The binder in this study covered a patch of mammalian profilin where the C-terminal helix lies beside the strands and loops of the N-terminal region. Aliphatic and aromatic side chains line this surface, with polar and charged groups around its rim.

The profilin sequence: MADGTCQDAAIVGYKDTPSIWAAVPGKAFANITPAEVGVLVGKDRASLCVNGLTIGGQKCSVIRDTLLQEGEFSMDLRTKSTGGAPTFNVTVAMTAKTLVLLMGKEGIHGGVINKKCYEMANHLRRSQY

The starting design, a 63-residue minibinder with two helices: QSSSEAFEFLQKFAKPKHKKAQKLEKELKSGNLSEEERKKIKKKLKKIKKKIFQIFIYYLINN

The two are predicted to dock like this:
């Protein structure tokens, strides 16, 4: 079995009518909604940092938000849990046409998730997405 | 920017498919296509994007 660090991933178009270009079947990111995409790319960043957000219904808190910042275009989040369930690190990276979303497995450091997400976003940028 | 050998291979595999998709998108913008021709091109684009992006998802989960 491959030694993967991530449990969920998606690539989503956010221009015009948001749409899922690809996602892991049966996981939270496959259920992302246009409204959730709109919140992710919305201009009101302070509200996100205070209130958190959802992705496919999965509640997340914002750890670091540079999604709309030139030179960064990434956002780190952590899933919220109730009842002592584990939490996971999430990164969202933005390209001209897409959001790349990545969720780590339990215990995987956020820096690992950020690097993988950033590298995929760079590939998409070089390919004109 | 550094990447693993697996990711570099994936990038090389995907490059010609991205170029084909870009060509098809340009054809759709030409304005001189019948409805049948537009349908064909949109169908080709959907297949190419599905193949590429699903393989990227597989890479992200397994590497």
């Amino acid at each position: 079995m491959a030694d993967g660090t991530c449990q969920d991933a998606a690539i989503v178009g956010y221009k015009d009518t948001p749409s899922i270009w690809a996602a892991v079947p049966g996981k939270a990111f496959a259920n992302i909604t246009p409204a959730e995409v709109g919140v992710l790319v919305g201009k009101d960043r302070a509200s996100l940092c205070v209130n958190g957000l959802t992705i496919g219904g999965q509640k997340c808190s914002v750890i670091r938000d540079t999604l709309l910042q030139e030179g960064e275009f990434s956002m780190d989040l952590r899933t919220k849990s109730t009842g002592g369930a584990p939490t996971f690190n999430v990164t969202v990276a933005m390209t001209a046409k897409t959001l790349v979303l990545l969720m780590g497995k339990e215990g995987i450091h956020g820096g690992v998730i950020n690097k993988k997400c950033y590298e995929m976003a760079n590939h998409l940028r070089r390919s004109q997405y | 920017q550094s990447s693993s050998e697996a990711f570099e291979f994936l990038q090389k595999f995907a490059k010609p498919k991205h170029k084909k998709a870009q060509k098809l998108e340009k054809e759709l913008k030409s304005g001189n296509l019948s409805e049948e021709e537009r349908k064909k091109i949109k169908k080709k684009l959907k297949k190419i994007k599905k193949k590429i992006f699903q393989i990227f998802i597989y890479y992200l989960i397994n590497n």

A script chose substitutions, and each variant was compared with its parent, the best design up to that point. The structures and all effects on binding were predicted by a model and never measured, so we should treat them as plausible guesses.

## Variant 1: Q22R

Q22R, in the binder's first helix, came out level in the prediction. Gln22 had rested against the target's Gln128 and hydrogen-bonded to the backbone of its Ser127, whereas arginine only grazed both. That bond apparently mattered little, and the starting design remained the parent.

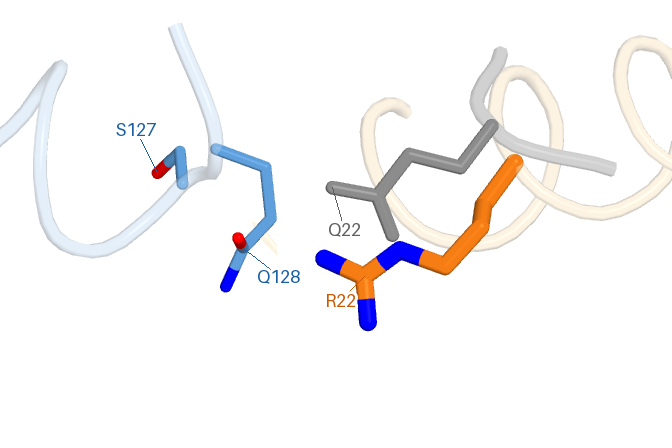
Q22R, with the old side chain in gray, the new one in orange, and the target's Ser127 and Gln128 in blue. In every panel, a dashed line is a polar contact in that particular model; the description keeps to bonds found in a majority of the models.

## Variant 2: K49R

K49R, in the second helix, was computed to be favorable and was kept. Lysine had hardly reached profilin's Trp21 and Tyr129, but arginine settled against Trp21. A flat guanidinium group suits an indole ring, which may explain the gain despite the loss of the hydrogen bond from the binder's Gln22.

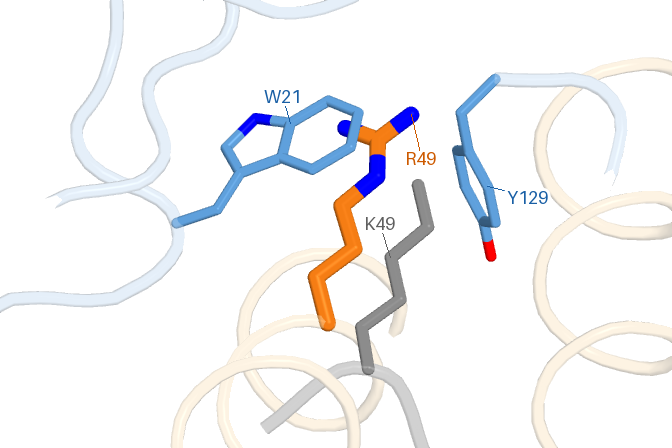
K49R beside the target's Trp21 and Tyr129.

## Variant 3: Q11K

The prediction was indifferent to Q11K, so the parent stayed. Glutamine and lysine both leaned from the first helix onto the target's His123, suggesting that either flexible chain could supply this contact, regardless of charge.

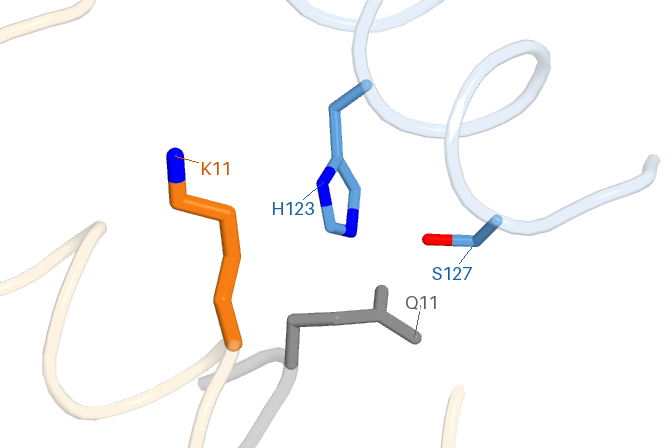
Q11K with the target's His123 and Ser127.

## Variant 4: F7M+F56Y

F7M+F56Y was computed to be neutral and was set aside. The binder's Phe7 had spanned Glu119, Met120 and His123 on profilin's helix, while methionine retained only His123. On the binder's second helix, Tyr56 kept phenylalanine's contacts with the target's Met120, His123 and Leu124, adding Ile11 and a hydrogen bond to His123. A loss and a gain may have cancelled.

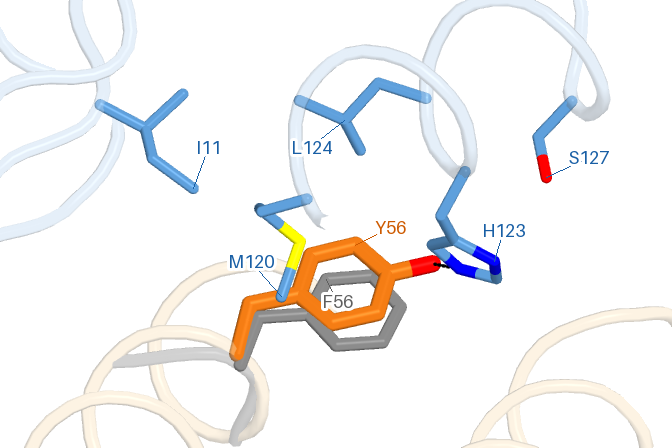
F56Y among the target's Ile11, Met120, His123 and Leu124.

## Variant 5: Q11T+F53L

Q11T+F53L came out behind in the prediction and was dropped. At binder position 11, threonine exchanged packing against profilin's His123 for a hydrogen bond to it. The binder's Phe53 had nestled among the target's Ile11, Trp21, Leu124 and Tyr129; leucine missed Leu124, and the binder's His18 lost its hydrogen bond to Tyr129. Leucine may have underfilled this hydrophobic site, although either substitution could have been responsible.

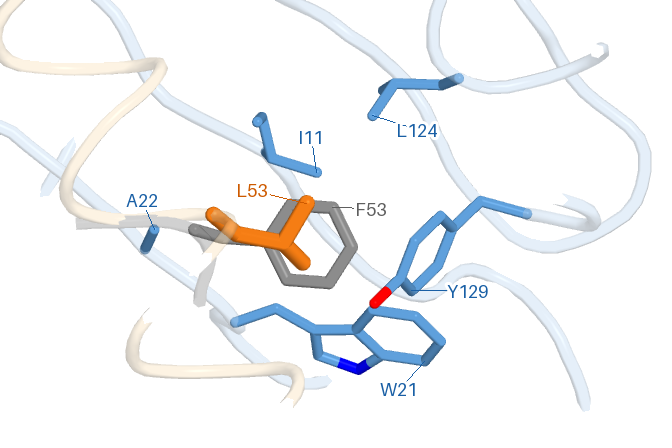
F53L with the target's Ile11, Trp21, Leu124 and Tyr129.

## Variant 6: F7I+Q11K

With F7I+Q11K, the prediction hardly moved, and neither substitution was retained. Isoleucine preserved phenylalanine's contacts with the target's Met120 and His123 but not Glu119. Lysine left His123 and merely brushed the target's Arg126 and Ser127. An aliphatic side chain thus seemed tolerable at binder position 7.

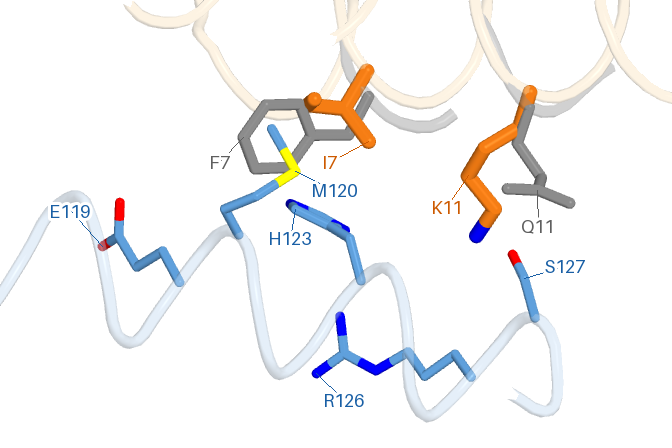
F7I+Q11K along the target's Glu119, Met120, His123, Arg126 and Ser127.

## Variant 7: H18F+I57W

H18F+I57W was computed to be unfavorable, leaving the parent in place. The binder's Phe18 touched profilin's Leu124, Ser127 and Tyr129 but could not make histidine's hydrogen bond. The binder's Ile57 had fitted over target residues Ala9 to Ile11 and Ala22 to Val24, whereas tryptophan lay against Cys6, Asp8, Ala9 and Val24.

The whole binder shifted. Its Gln22 and Glu25 gained hydrogen bonds, but its Phe53 came away from the target's Trp21, Leu124 and Tyr129. Tryptophan was plausibly too bulky for this closely fitting surface, though it was never tested alone.

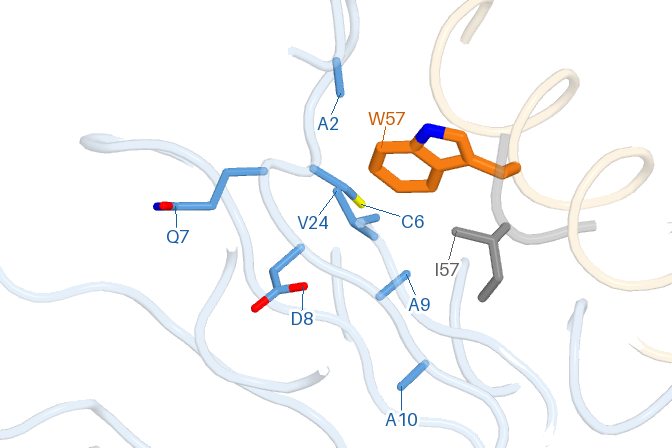
I57W near the target's Cys6, Asp8, Ala9, Ala10 and Val24.

## Variant 8: E8I

E8I tied with the parent in the prediction and was not kept. Neither side chain at this first-helix position made lasting contact with profilin. Elsewhere, the binder's Ile61 picked up the target's Ala9, while the binder's Phe56 let go of the target's His123.

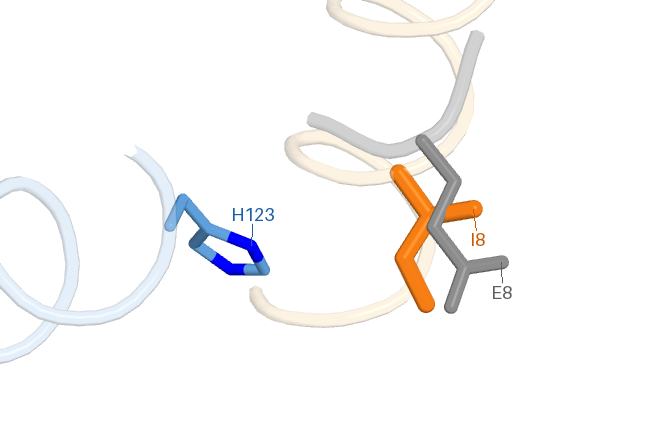
E8I shown with the target's His123.

## Variant 9: Q22F+F56Y

Q22F+F56Y came out ahead in the prediction and became the parent. Where glutamine had only skimmed the target, the binder's Phe22 laid its ring against profilin's terminal Gln128 and Tyr129. Tyrosine at binder position 56 again added the target's Ile11 and a hydrogen bond to its His123. Broader packing and the new hydroxyl could both have helped; no variant separated them.

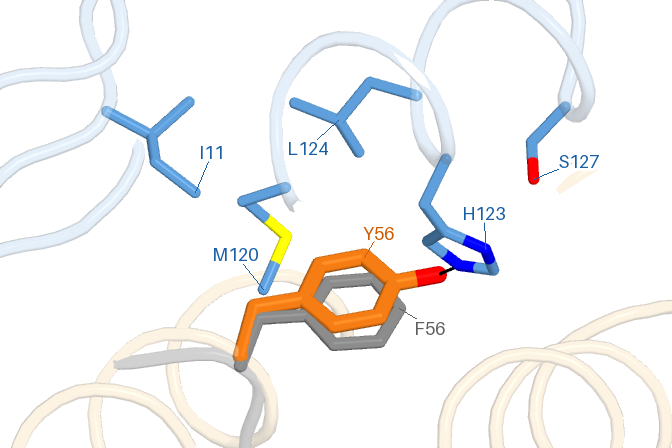
F56Y facing the target's Ile11, Met120, His123 and Leu124.

## Variant 10: F53W+I61V

F53W+I61V fell far behind in the prediction and was discarded. The binder's Trp53 reached the same target residues as phenylalanine, but its His18 lost the bond to profilin's Tyr129, and its Phe22 lost hold of the target's terminus. The binder's Ile61 had covered profilin's Cys6, Gln7, Asp8 and Val24, while the shorter valine made only glancing contacts. Crowding at one site and loose packing at the other may both have contributed.

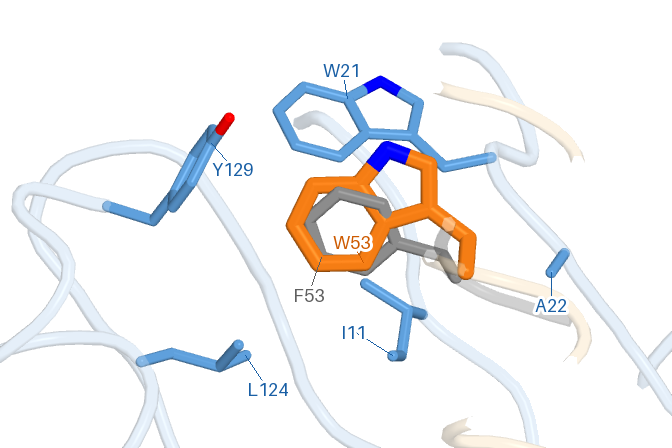
F53W amid the target's Ile11, Trp21, Leu124 and Tyr129.

## Variant 11: F7Y+H18Y

The pair F7Y+H18Y was computed to be favorable, and both were carried forward. The binder's Tyr7 covered profilin's Glu119, Met120 and His123, just as phenylalanine had. At binder position 18, tyrosine gave up the hydrogen bond to the target's Tyr129 but lay against both that residue and Ser127. These contacts did not clearly explain the gain.

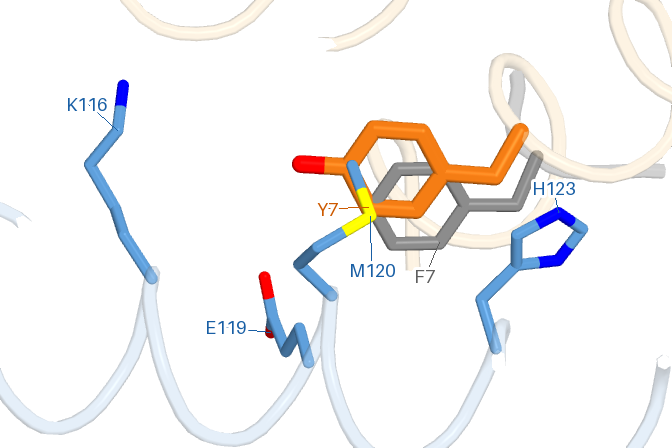
F7Y alongside the target's Lys116, Glu119, Met120 and His123.

## Variant 12: I61M

Near the end of the binder's second helix, I61M was computed to be neutral. Methionine met the target's Cys6, Gln7, Asp8 and Val24, as isoleucine had, and probably offered equivalent nonpolar packing. Isoleucine stayed.

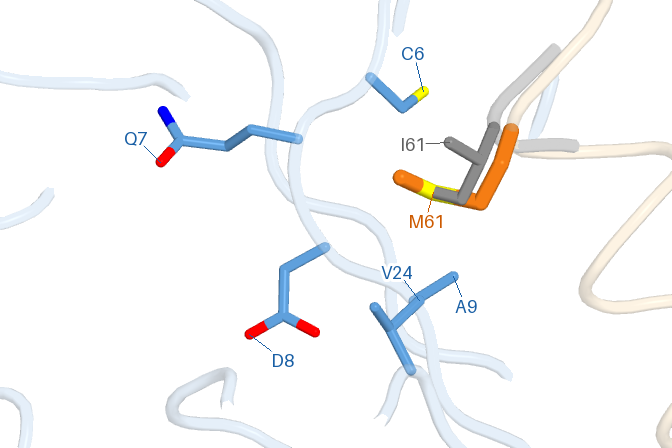
I61M with the target's Cys6, Gln7, Asp8 and Val24.

## Variant 13: Q11K+I61M

Combined as Q11K+I61M, two earlier substitutions came out even in the prediction, and the parent was unchanged. Lysine maintained contact with profilin's His123, and methionine kept isoleucine's partners, so neither offered anything new.

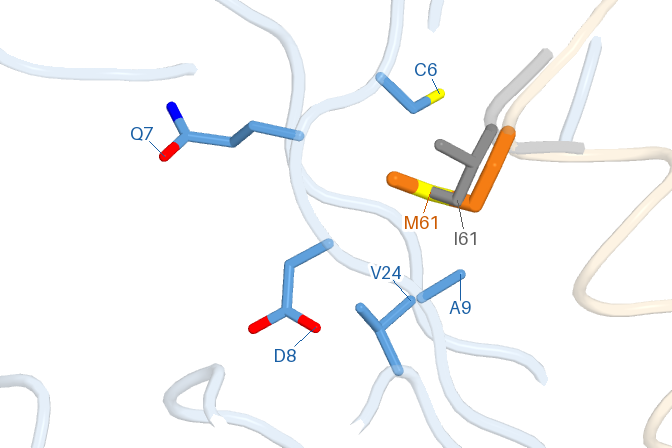
I61M beside the target's Cys6, Gln7, Asp8, Ala9 and Val24.

## Variant 14: Y7T

Y7T was computed to be unfavorable, so tyrosine remained. Threonine held only the target's His123, giving up Glu119 and Met120. New contacts from the binder's Ser3, Tyr59 and Leu60 did not compensate. Since methionine and isoleucine had been tolerated here in paired substitutions, threonine was probably too small or too polar to cover this part of profilin's helix.

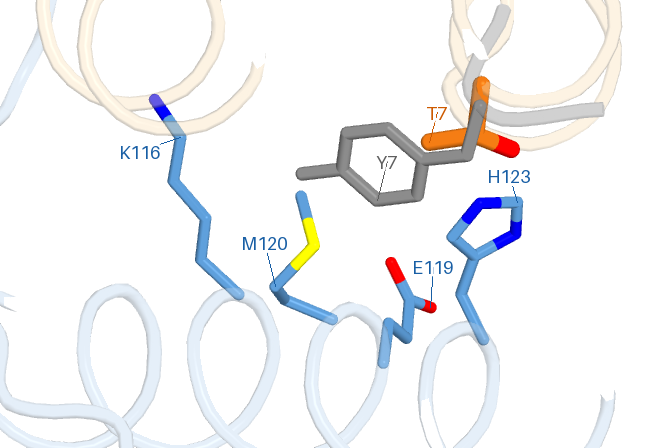
Y7T opposite the target's Lys116, Glu119, Met120 and His123.

## Variant 15: Y18N

Y18N came out ahead in the prediction and was adopted. Asparagine surrendered tyrosine's contact with profilin's Ser127 but stayed against Tyr129 and restored the hydrogen bond that histidine once made to it. A compact polar partner seemed to suit this spot better than a large ring. Meanwhile, the binder's Ile61 gained the target's Ala9, and the binder's Gln11 slipped off the target's His123.

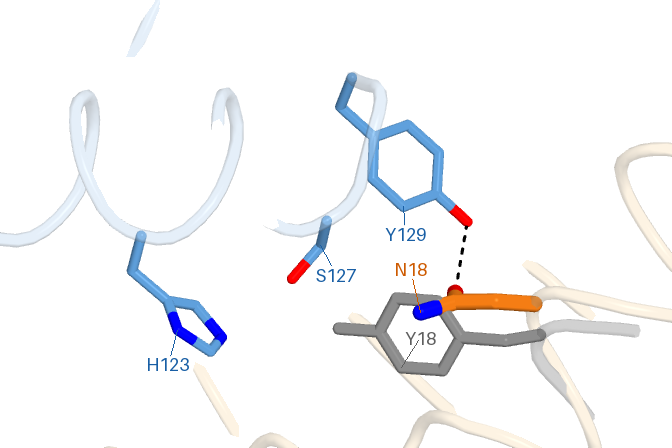
Y18N near the target's His123, Ser127 and Tyr129.

## Variant 16: Q54M+I61M

No clear predicted change followed from Q54M+I61M, which was not retained. At binder position 54, methionine turned glutamine's faint contact with the target's Ala22 into real packing. However, binder positions 60 and 61 both lost the target's Ala9, perhaps offsetting that addition.

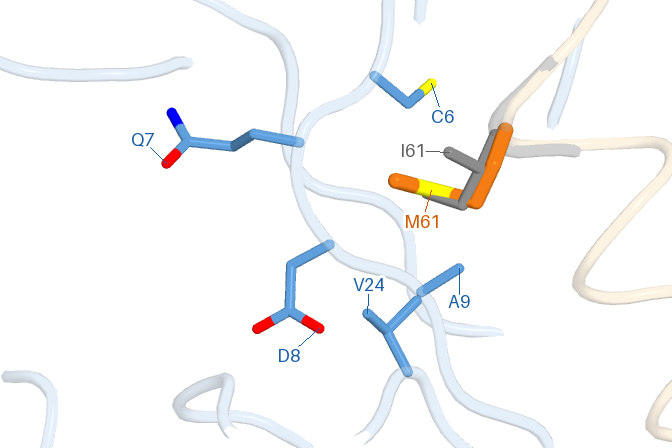
I61M and the target's Cys6, Gln7, Asp8, Ala9 and Val24.

## Variant 17: Q11K+I55A

Q11K+I55A was computed to be neutral, and the parent stood. Lysine, like glutamine, scarcely reached profilin's His123, and neither residue at binder position 55 engaged the target steadily. An added contact between the binder's Tyr59 and the target's Met120 brought no evident benefit.

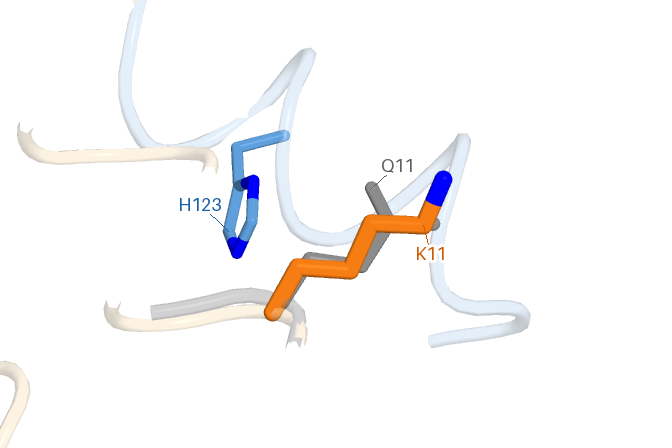
Q11K next to the target's His123.

## What the predictions favored

The best design carried F7Y+H18N+Q22F+K49R+F56Y and came out far ahead of the start in the prediction, with a confidently modelled interface.

Its sequence: QSSSEAYEFLQKFAKPKNKKAFKLEKELKSGNLSEEERKKIKKKLKKIRKKIFQIYIYYLINN

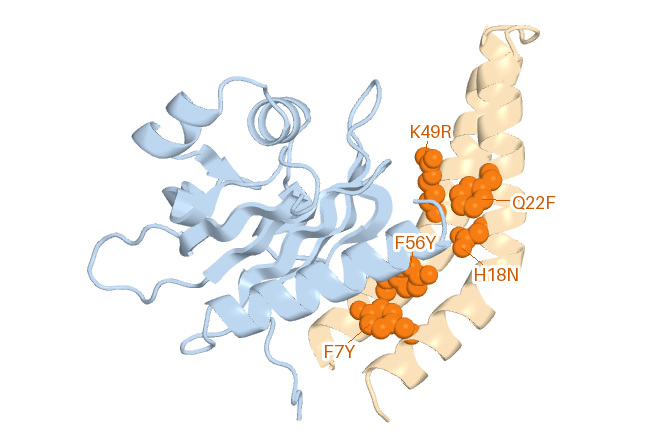
The final complex, with profilin in pale blue, the binder in pale orange, and side chains that differ from the start as orange spheres.

The binder's second helix supplied the hydrophobic core of this interface. Its Phe53 sat among profilin's Ile11, Trp21, Leu124 and Tyr129, its Ile57 covered the alanine-rich strands, and its Leu60, never varied, met the target's Ala9, Leu102 and Met120. On that helix, the predictions favored arginine at position 49 against the target's Trp21 and accepted isoleucine or methionine at 61. Tyrosine at 56, hydrogen-bonded to the target's His123, belonged to a favorable pair.

On the first helix, the predictions favored a large side chain at position 7, where tyrosine ultimately also hydrogen-bonded to the backbone of profilin's Met120. Around the target's Tyr129, they favored a compact hydrogen-bonding residue at binder position 18 and, within a pair, an aromatic ring at 22. Changes at binder positions 8, 11, 54 and 55 offered no evident gain.

The choices to avoid, by these predictions, were a small polar residue at binder position 7 and, less certainly because they came in pairs, resizing Phe53, enlarging Ile57 or shortening Ile61. Overall, the modelled surface preferred a closely fitted hydrophobic core, flanked by flat side chains and well-placed hydrogen bonds.